Shaping a minibinder against a PilZ domain-containing protein

A methionine, long, flexible and nonpolar, sits in a loop of the target, a PilZ domain-containing protein. The site around it combines hydrophobic strand residues with loops that offer backbone groups for hydrogen bonding. The starting design is a helical minibinder of 85 residues. Every structure here is predicted, and every binding outcome is inferred from those predictions, with nothing measured.

Target sequence: MFTDDKRNFRRMQINTPAKLTTIEPIAGLNYNAECVDLSATGLSLHLDELLEPNSILLVHIDSTHPSIAPLDATAKVIRASKEDDGTITAGLEIIQFN

Starting binder sequence: SSEEAREETWELLEEIFEIIQETNDPEEVRELLSEIIEILRENRDRELRLFVRSVLVIFLNIVENEELAELLVEAIAEIEEIINQ

Folding the sequences together gives this model.
Amino acid sequence: MFTDDKRNFRRMQINTPAKLTTIEPIAGLNYNAECVDLSATGLSLHLDELLEPNSILLVHIDSTHPSIAPLDATAKVIRASKEDDGTITAGLEIIQFN
Amino acid sequence: SSEEAREETWELLEEIFEIIQETNDPEEVRELLSEIIEILRENRDRELRLFVRSVLVIFLNIVENEELAELLVEAIAEIEEIINQ
Repeated sequence: MFTDDKRNFRRMQINTPAKLTTIEPIAGLNYNAECVDLSATGLSLHLDELLEPNSILLVHIDSTHPSIAPLDATAKVIRASKEDDGTITAGLEIIQFN
Repeated sequence: SSEEAREETWELLEEIFEIIQETNDPEEVRELLSEIIEILRENRDRELRLFVRSVLVIFLNIVENEELAELLVEAIAEIEEIINQ
């Protein structure tokens, strides 16, 4: 049943800028974030605002290559916290890619 | 099956991620991308194709090697051609 967890690269450590736009419950708020890891089902972010759990967001990541369309996804905030050092984090579950 | 294709493509993406962080070997990346695209062609799963494309866009943003970037661009374009097939 178990895969080899020591060799399981379930989350990739990355650093790429992301733009967030809220949809629910309140639409139209915009945030800048840094995507810091990626898994098959979700993203983790660092940002400067505390997101509301269960919020639905659009996630937008530009491509560094001009001919490549950006990543657009709809995601749900499943956790959000502020660390003692002031770092604010959020975990998102991807609902769909666009 | 579609579930098997999802697991297999994620494992291949993880292998590519390791290469772009370590060796930057373009031959290995080309081979792995070719395997992923074959899986996507054989599995008519639009969501999987979009997922893989999105991961490759993220990889494109983090690579600094020009040859690897070109391989990623080519793979993304190929997925876009098949995405609705």

Binder helix 1 lies against that methionine, target Met12. Helix 3 crosses the strands, and helix 4 meets target His65 and Ile68. Each variant is made from the current lead, initially the starting design, and compared with it. Residues belong to the binder unless marked as the target's.

Problem. What does Ile62Leu, in helix 3, do?

Solution. Predicted affinity holds about level. Isoleucine only grazes target Ile14 and Asn15, while leucine settles against that Ile14. The closer contact brings no clear gain, and the mutation is not kept.

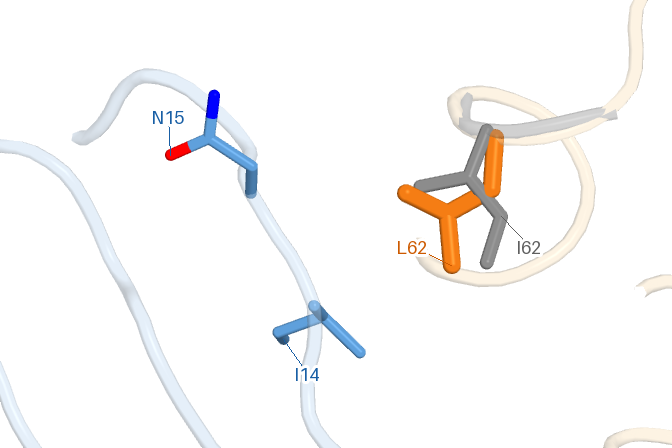
Ile62Leu beside target Ile14 and Asn15, with the old side chain gray, the new one orange and target residues blue. In every panel, a dashed line is a polar contact in that particular model; the description keeps to bonds found in a majority of the models.

Problem. How do Trp10Tyr and Leu13Phe in helix 1 fare with Phe59Met in helix 3?

Solution. The variant scores far below the current lead. Trp10 spans target Met12, Leu38, Ser39 and Ala40, whereas the smaller tyrosine holds only the alanine. Positions 13 and 59 lose touch with target Met12, as does Glu14. Uncovering the methionine probably hurts, though no single mutation can be blamed.

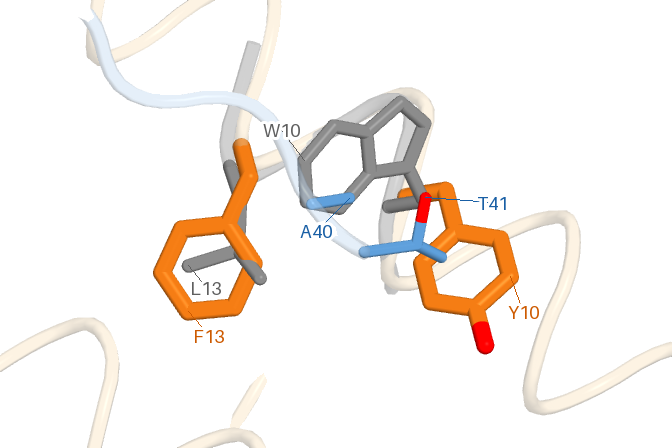
Trp10Tyr and Leu13Phe near target Ala40 and Thr41, with the old binder laid onto the new pose.

Problem. What happens when Phe17Thr puts a small polar side chain in helix 1?

Solution. Predicted affinity falls. Phenylalanine covers target Met12 and Ile14, but threonine only brushes target Met12 and Gln13. Trp10 and Ile58 also lose target Leu38. A new hydrogen bond from Gln21 to the backbone of target Gln13 apparently cannot replace the nonpolar packing.

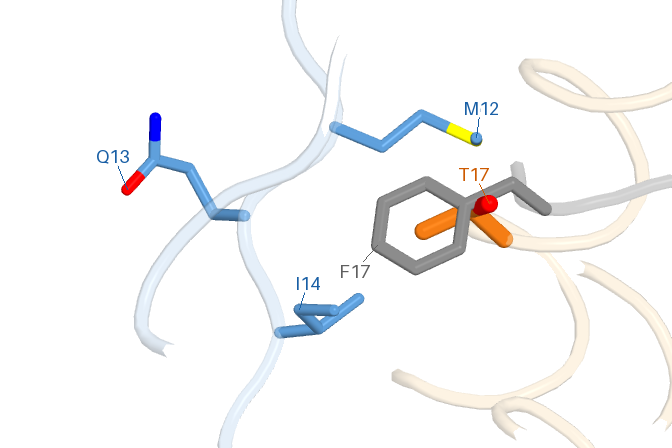
Phe17Thr with target Met12, Gln13 and Ile14.

Problem. What follows from Glu18Ser in helix 1 plus Arg53Val and Phe59Asp in helix 3?

Solution. By the model, this variant is far less likely to bind, and it cannot be placed reliably on the target. In the current lead, Glu18 has no lasting contact, Arg53 hydrogen-bonds to the backbone of target Ala69, and Phe59 rests on target Met12. A charge beside that methionine may be costly, but its effect is not isolated.

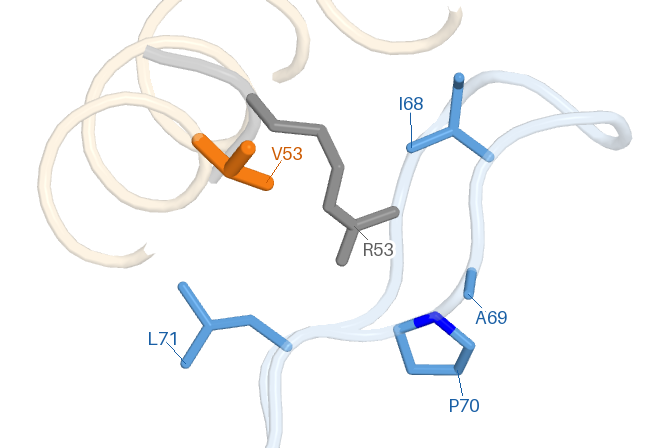
Arg53Val with target Ile68, Ala69, Pro70 and Leu71.

Problem. How does the binder respond to Glu14Ile in helix 1 with Ile58Trp and Ile62Tyr in helix 3?

Solution. Predicted affinity falls steeply, and no trustworthy bound arrangement emerges. The mutations replace Glu14, which hydrogen-bonds to the backbone of target Arg10, and add bulky rings a helical turn apart. Ile58 normally nestles among target Ile14, Leu38, Ile61 and Leu71, so crowding there is a plausible cause.

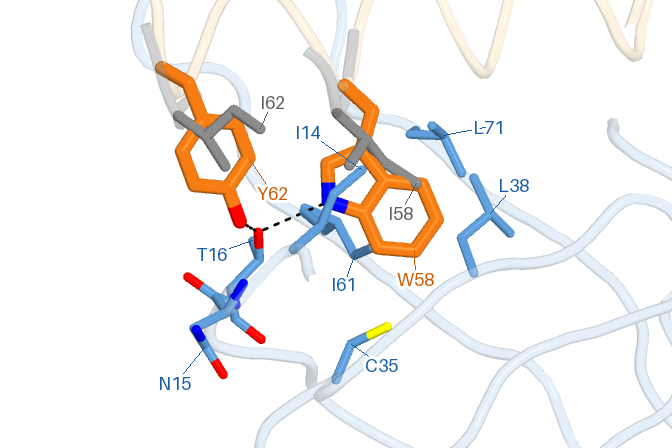
Ile58Trp and Ile62Tyr among target Ile14, Asn15, Leu38, Ile61 and Leu71.

Problem. Glu47Gln removes a charge from helix 3. What is the effect?

Solution. The variant scores above the current lead and takes its place. Glutamate merely skims target Gln96 and Phe97. Glutamine lies against both and hydrogen-bonds to the phenylalanine's backbone. An amide can donate a hydrogen bond where a carboxylate cannot, which may explain the gain.

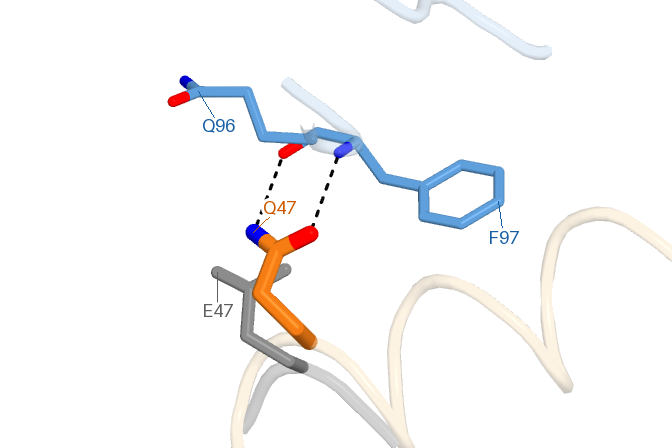
Glu47Gln beside target Gln96 and Phe97.

Problem. With Gln47 in place, what do Trp10Tyr and Glu18Val in helix 1 and Phe59Ser in helix 3 do?

Solution. The model finds this variant less likely to bind. Tyrosine again holds only target Ala40, serine does not reach target Met12, and valine gives up a faint contact with target Arg10. The large rings at 10 and 59 seem useful, although neither is changed alone.

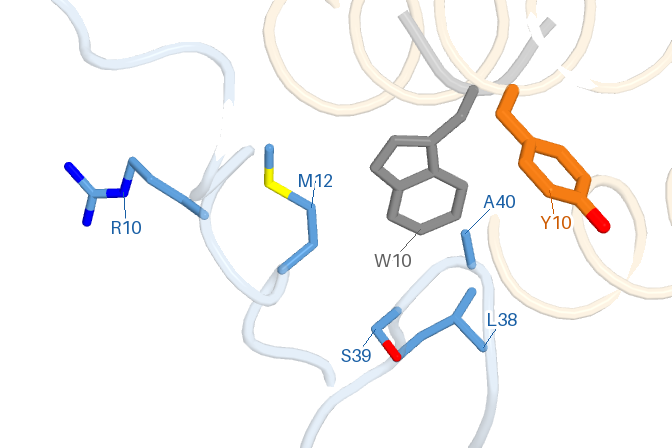
Trp10Tyr with target Met12, Leu38, Ser39 and Ala40.

Problem. What comes of trading a ring for a flexible chain with Phe51Met, in helix 3?

Solution. Predicted affinity rises, and Met51 is carried forward. Methionine keeps the contact with target Phe97 and gives up target Ala40, while neighbouring Leu50 regains target Asn98. A flexible chain may let the helix settle more comfortably, but the contacts alone do not establish why it helps.

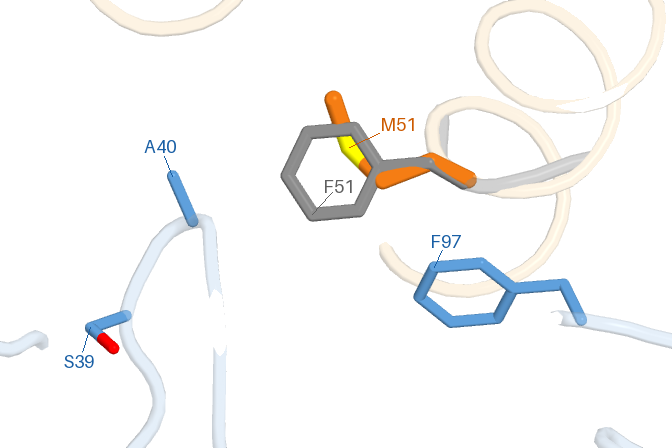
Phe51Met with target Ser39, Ala40 and Phe97.

Problem. How does shortening a helix 4 side chain with Ile76Ala turn out?

Solution. The variant scores about level with the current lead, which stays. Alanine still reaches target Ile68. Elsewhere, Arg53 loses its hydrogen bonds to the target backbone and Val57 picks up target Pro70, with little net effect.

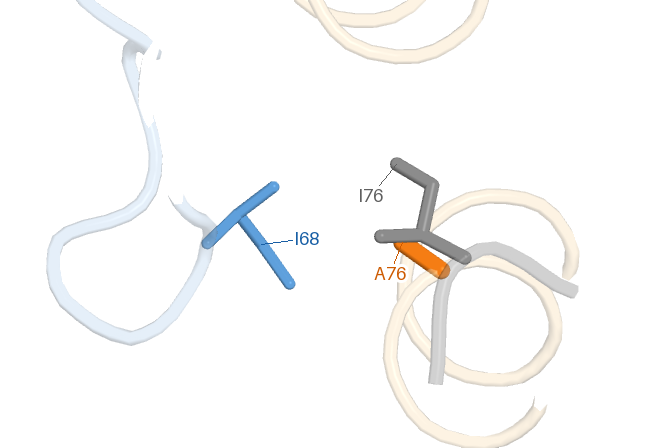
Ile76Ala beside target Ile68.

Problem. What about enlarging the same side chain with Ile76Trp?

Solution. Predicted affinity is essentially unchanged, so Ile76 remains. Tryptophan touches target Ala69 as well as Ile68, and Arg53 again loses its bonds to the target backbone. This position appears tolerant of size.

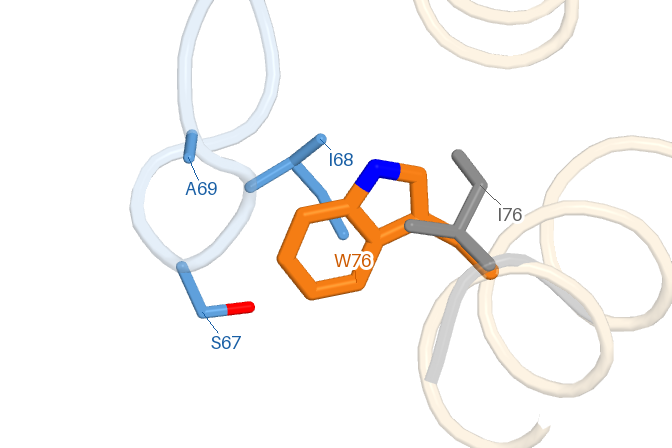
Ile76Trp with target Ser67, Ile68 and Ala69.

Problem. Phe17Tyr adds a hydroxyl in helix 1. How does it compare?

Solution. By the model, it is about as likely to bind, and it is not kept. Tyrosine stays on target Met12 but exchanges target Ile14 for Gln13, hydrogen-bonding to its backbone. Set beside the threonine variant, this suggests that the ring is what counts.

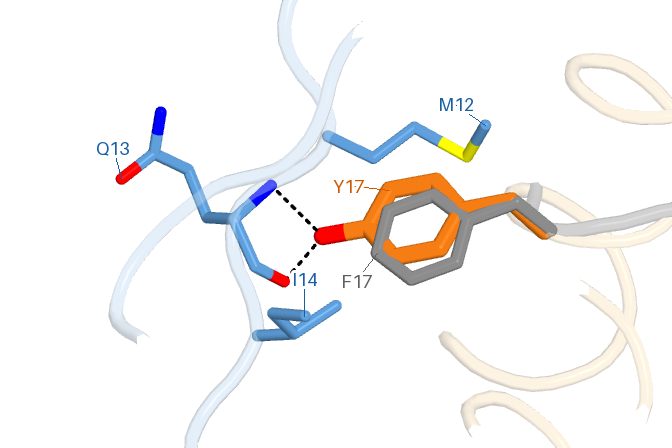
Phe17Tyr with target Met12, Gln13 and Ile14.

Problem. What results from Glu14Trp, an acid-to-aromatic mutation in helix 1?

Solution. Predicted affinity hardly moves, and Glu14 stays. Glutamate forms a salt bridge with target Arg10 and a hydrogen bond to its backbone. Tryptophan instead lies along target Arg10, Arg11 and Met12, so broader packing may offset the lost polar bonds.

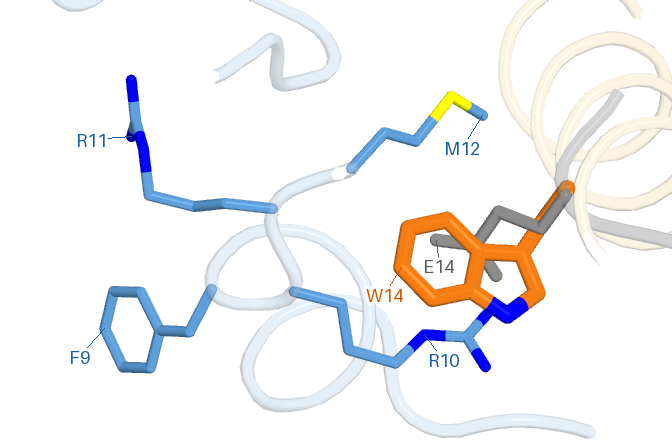
Glu14Trp with target Phe9, Arg10, Arg11 and Met12.

Problem. Asn61Gln lengthens an amide side chain in helix 3 by one carbon. What happens?

Solution. The variant scores below the current lead. Asparagine hydrogen-bonds to target Thr16 and Thr64 and to the target backbone at Asp62 and Thr64. Glutamine touches both threonines but keeps only the bond to target Asp62. The extra length probably puts the amide out of register.

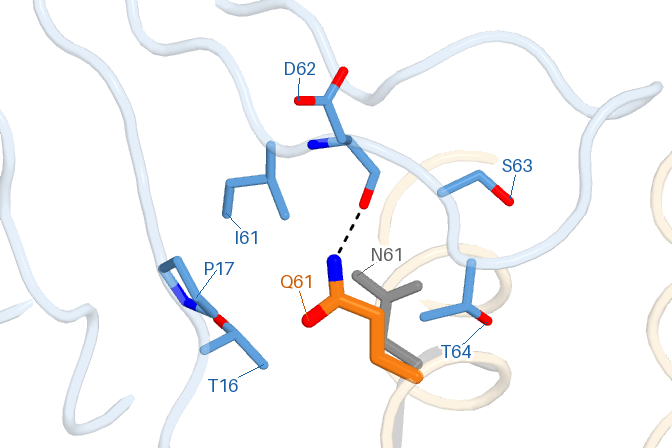
Asn61Gln with target Thr16, Asp62, Ser63 and Thr64.

Problem. How does Ile19Val, in helix 1, fare?

Solution. It scores on a par with the current lead and is set aside. Neither side chain makes lasting contact with the target, consistent with a position outside the interface.

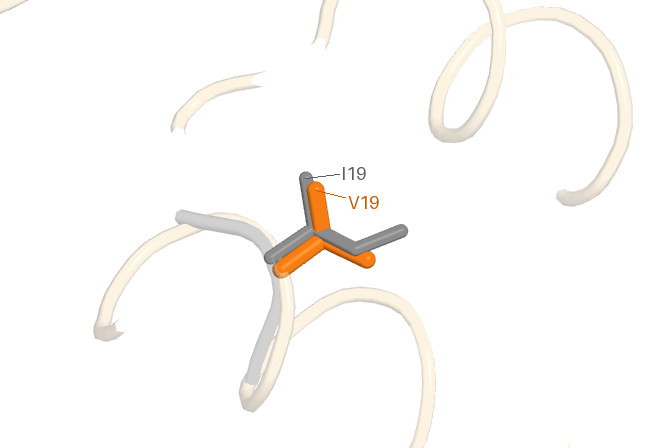
Ile19Val, with no target residue close enough to be drawn.

Problem. What do Glu18Asp in helix 1 and Arg53His and Ser54Gly in helix 3 do together?

Solution. The model rates this variant more likely to bind, and it becomes the current lead. Asp18 forms a salt bridge with target Arg10 that glutamate did not. His53 rests on target Ala69 without arginine's hydrogen bonds, while Glu80 now bonds to that alanine's backbone. Serine lay against target Leu71 and Phe97, whereas glycine only grazes the leucine. Ile62 also gains target Ile14. The salt bridge or a resettling around the smaller side chains could be responsible, and the credit cannot be divided.

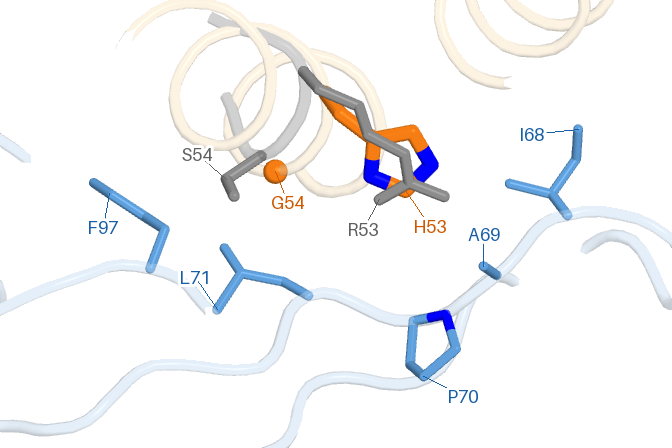
Arg53His and Ser54Gly with target Ala69, Pro70, Leu71 and Phe97.

Problem. What is the effect of Glu3Gly and Phe17Val in helix 1 with Ile62Lys in helix 3?

Solution. Predicted affinity falls. Position 3 has no steady partner either way. Valine keeps target Met12 but loses target Ile14, and lysine also leaves that isoleucine, bonding to the backbone of target Asn15. Reduced nonpolar cover may contribute, as may glycine's tendency to loosen a helix.

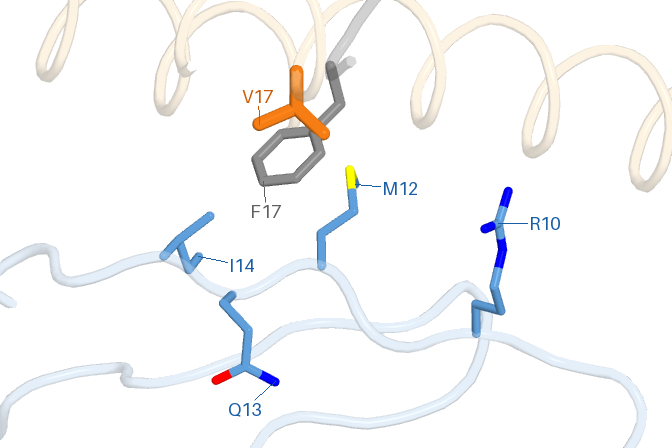
Phe17Val with target Arg10, Met12, Gln13 and Ile14.

Problem. How does Phe17Tyr behave now that Asp18, His53 and Gly54 are present?

Solution. The variant scores about the same as the current lead, so Phe17 stays. As before, tyrosine holds target Met12 and trades target Ile14 for contact and a backbone hydrogen bond with target Gln13, apparently an even exchange.

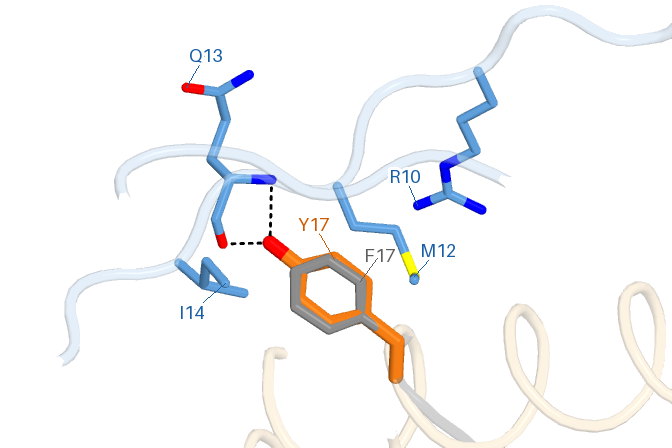
Phe17Tyr with target Arg10, Met12, Gln13 and Ile14.

The best design overall carries Glu18Asp, Glu47Gln, Phe51Met, Arg53His and Ser54Gly. It scores far above the starting design, and its interface is predicted with confidence.

Final binder sequence: SSEEAREETWELLEEIFDIIQETNDPEEVRELLSEIIEILRENRDRQLRLMVHGVLVIFLNIVENEELAELLVEAIAEIEEIINQ

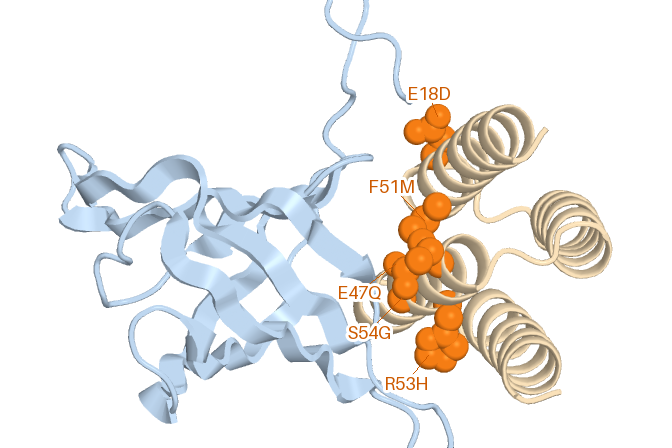
The final complex, with the target pale blue, the binder pale orange and side chains that differ from the start as orange spheres.

For this target, the predictions favor aromatic cover over its Met12: tryptophan at binder position 10, phenylalanine or tyrosine at 17, and phenylalanine at 59. They also favor keeping the aliphatic Ile58 among target Ile14, Leu38, Ile61 and Leu71. Of these positions, only 17 is tested alone. Beside target Phe97, they prefer a neutral amide at 47 and a flexible methionine at 51, and near target Thr16 and Thr64 they prefer the short amide of Asn61. Asp18, facing target Arg10, is favored as a set with His53 and Gly54.

Position 76 accepts small or large side chains, and tryptophan at 14, valine at 19 and leucine at 62 make little predicted difference. The predictions argue against losing the ring at 17 or lengthening Asn61. On the less direct evidence of combined mutations, they also discourage shrinking Trp10, making position 59 small or charged, and placing bulky rings at both 58 and 62.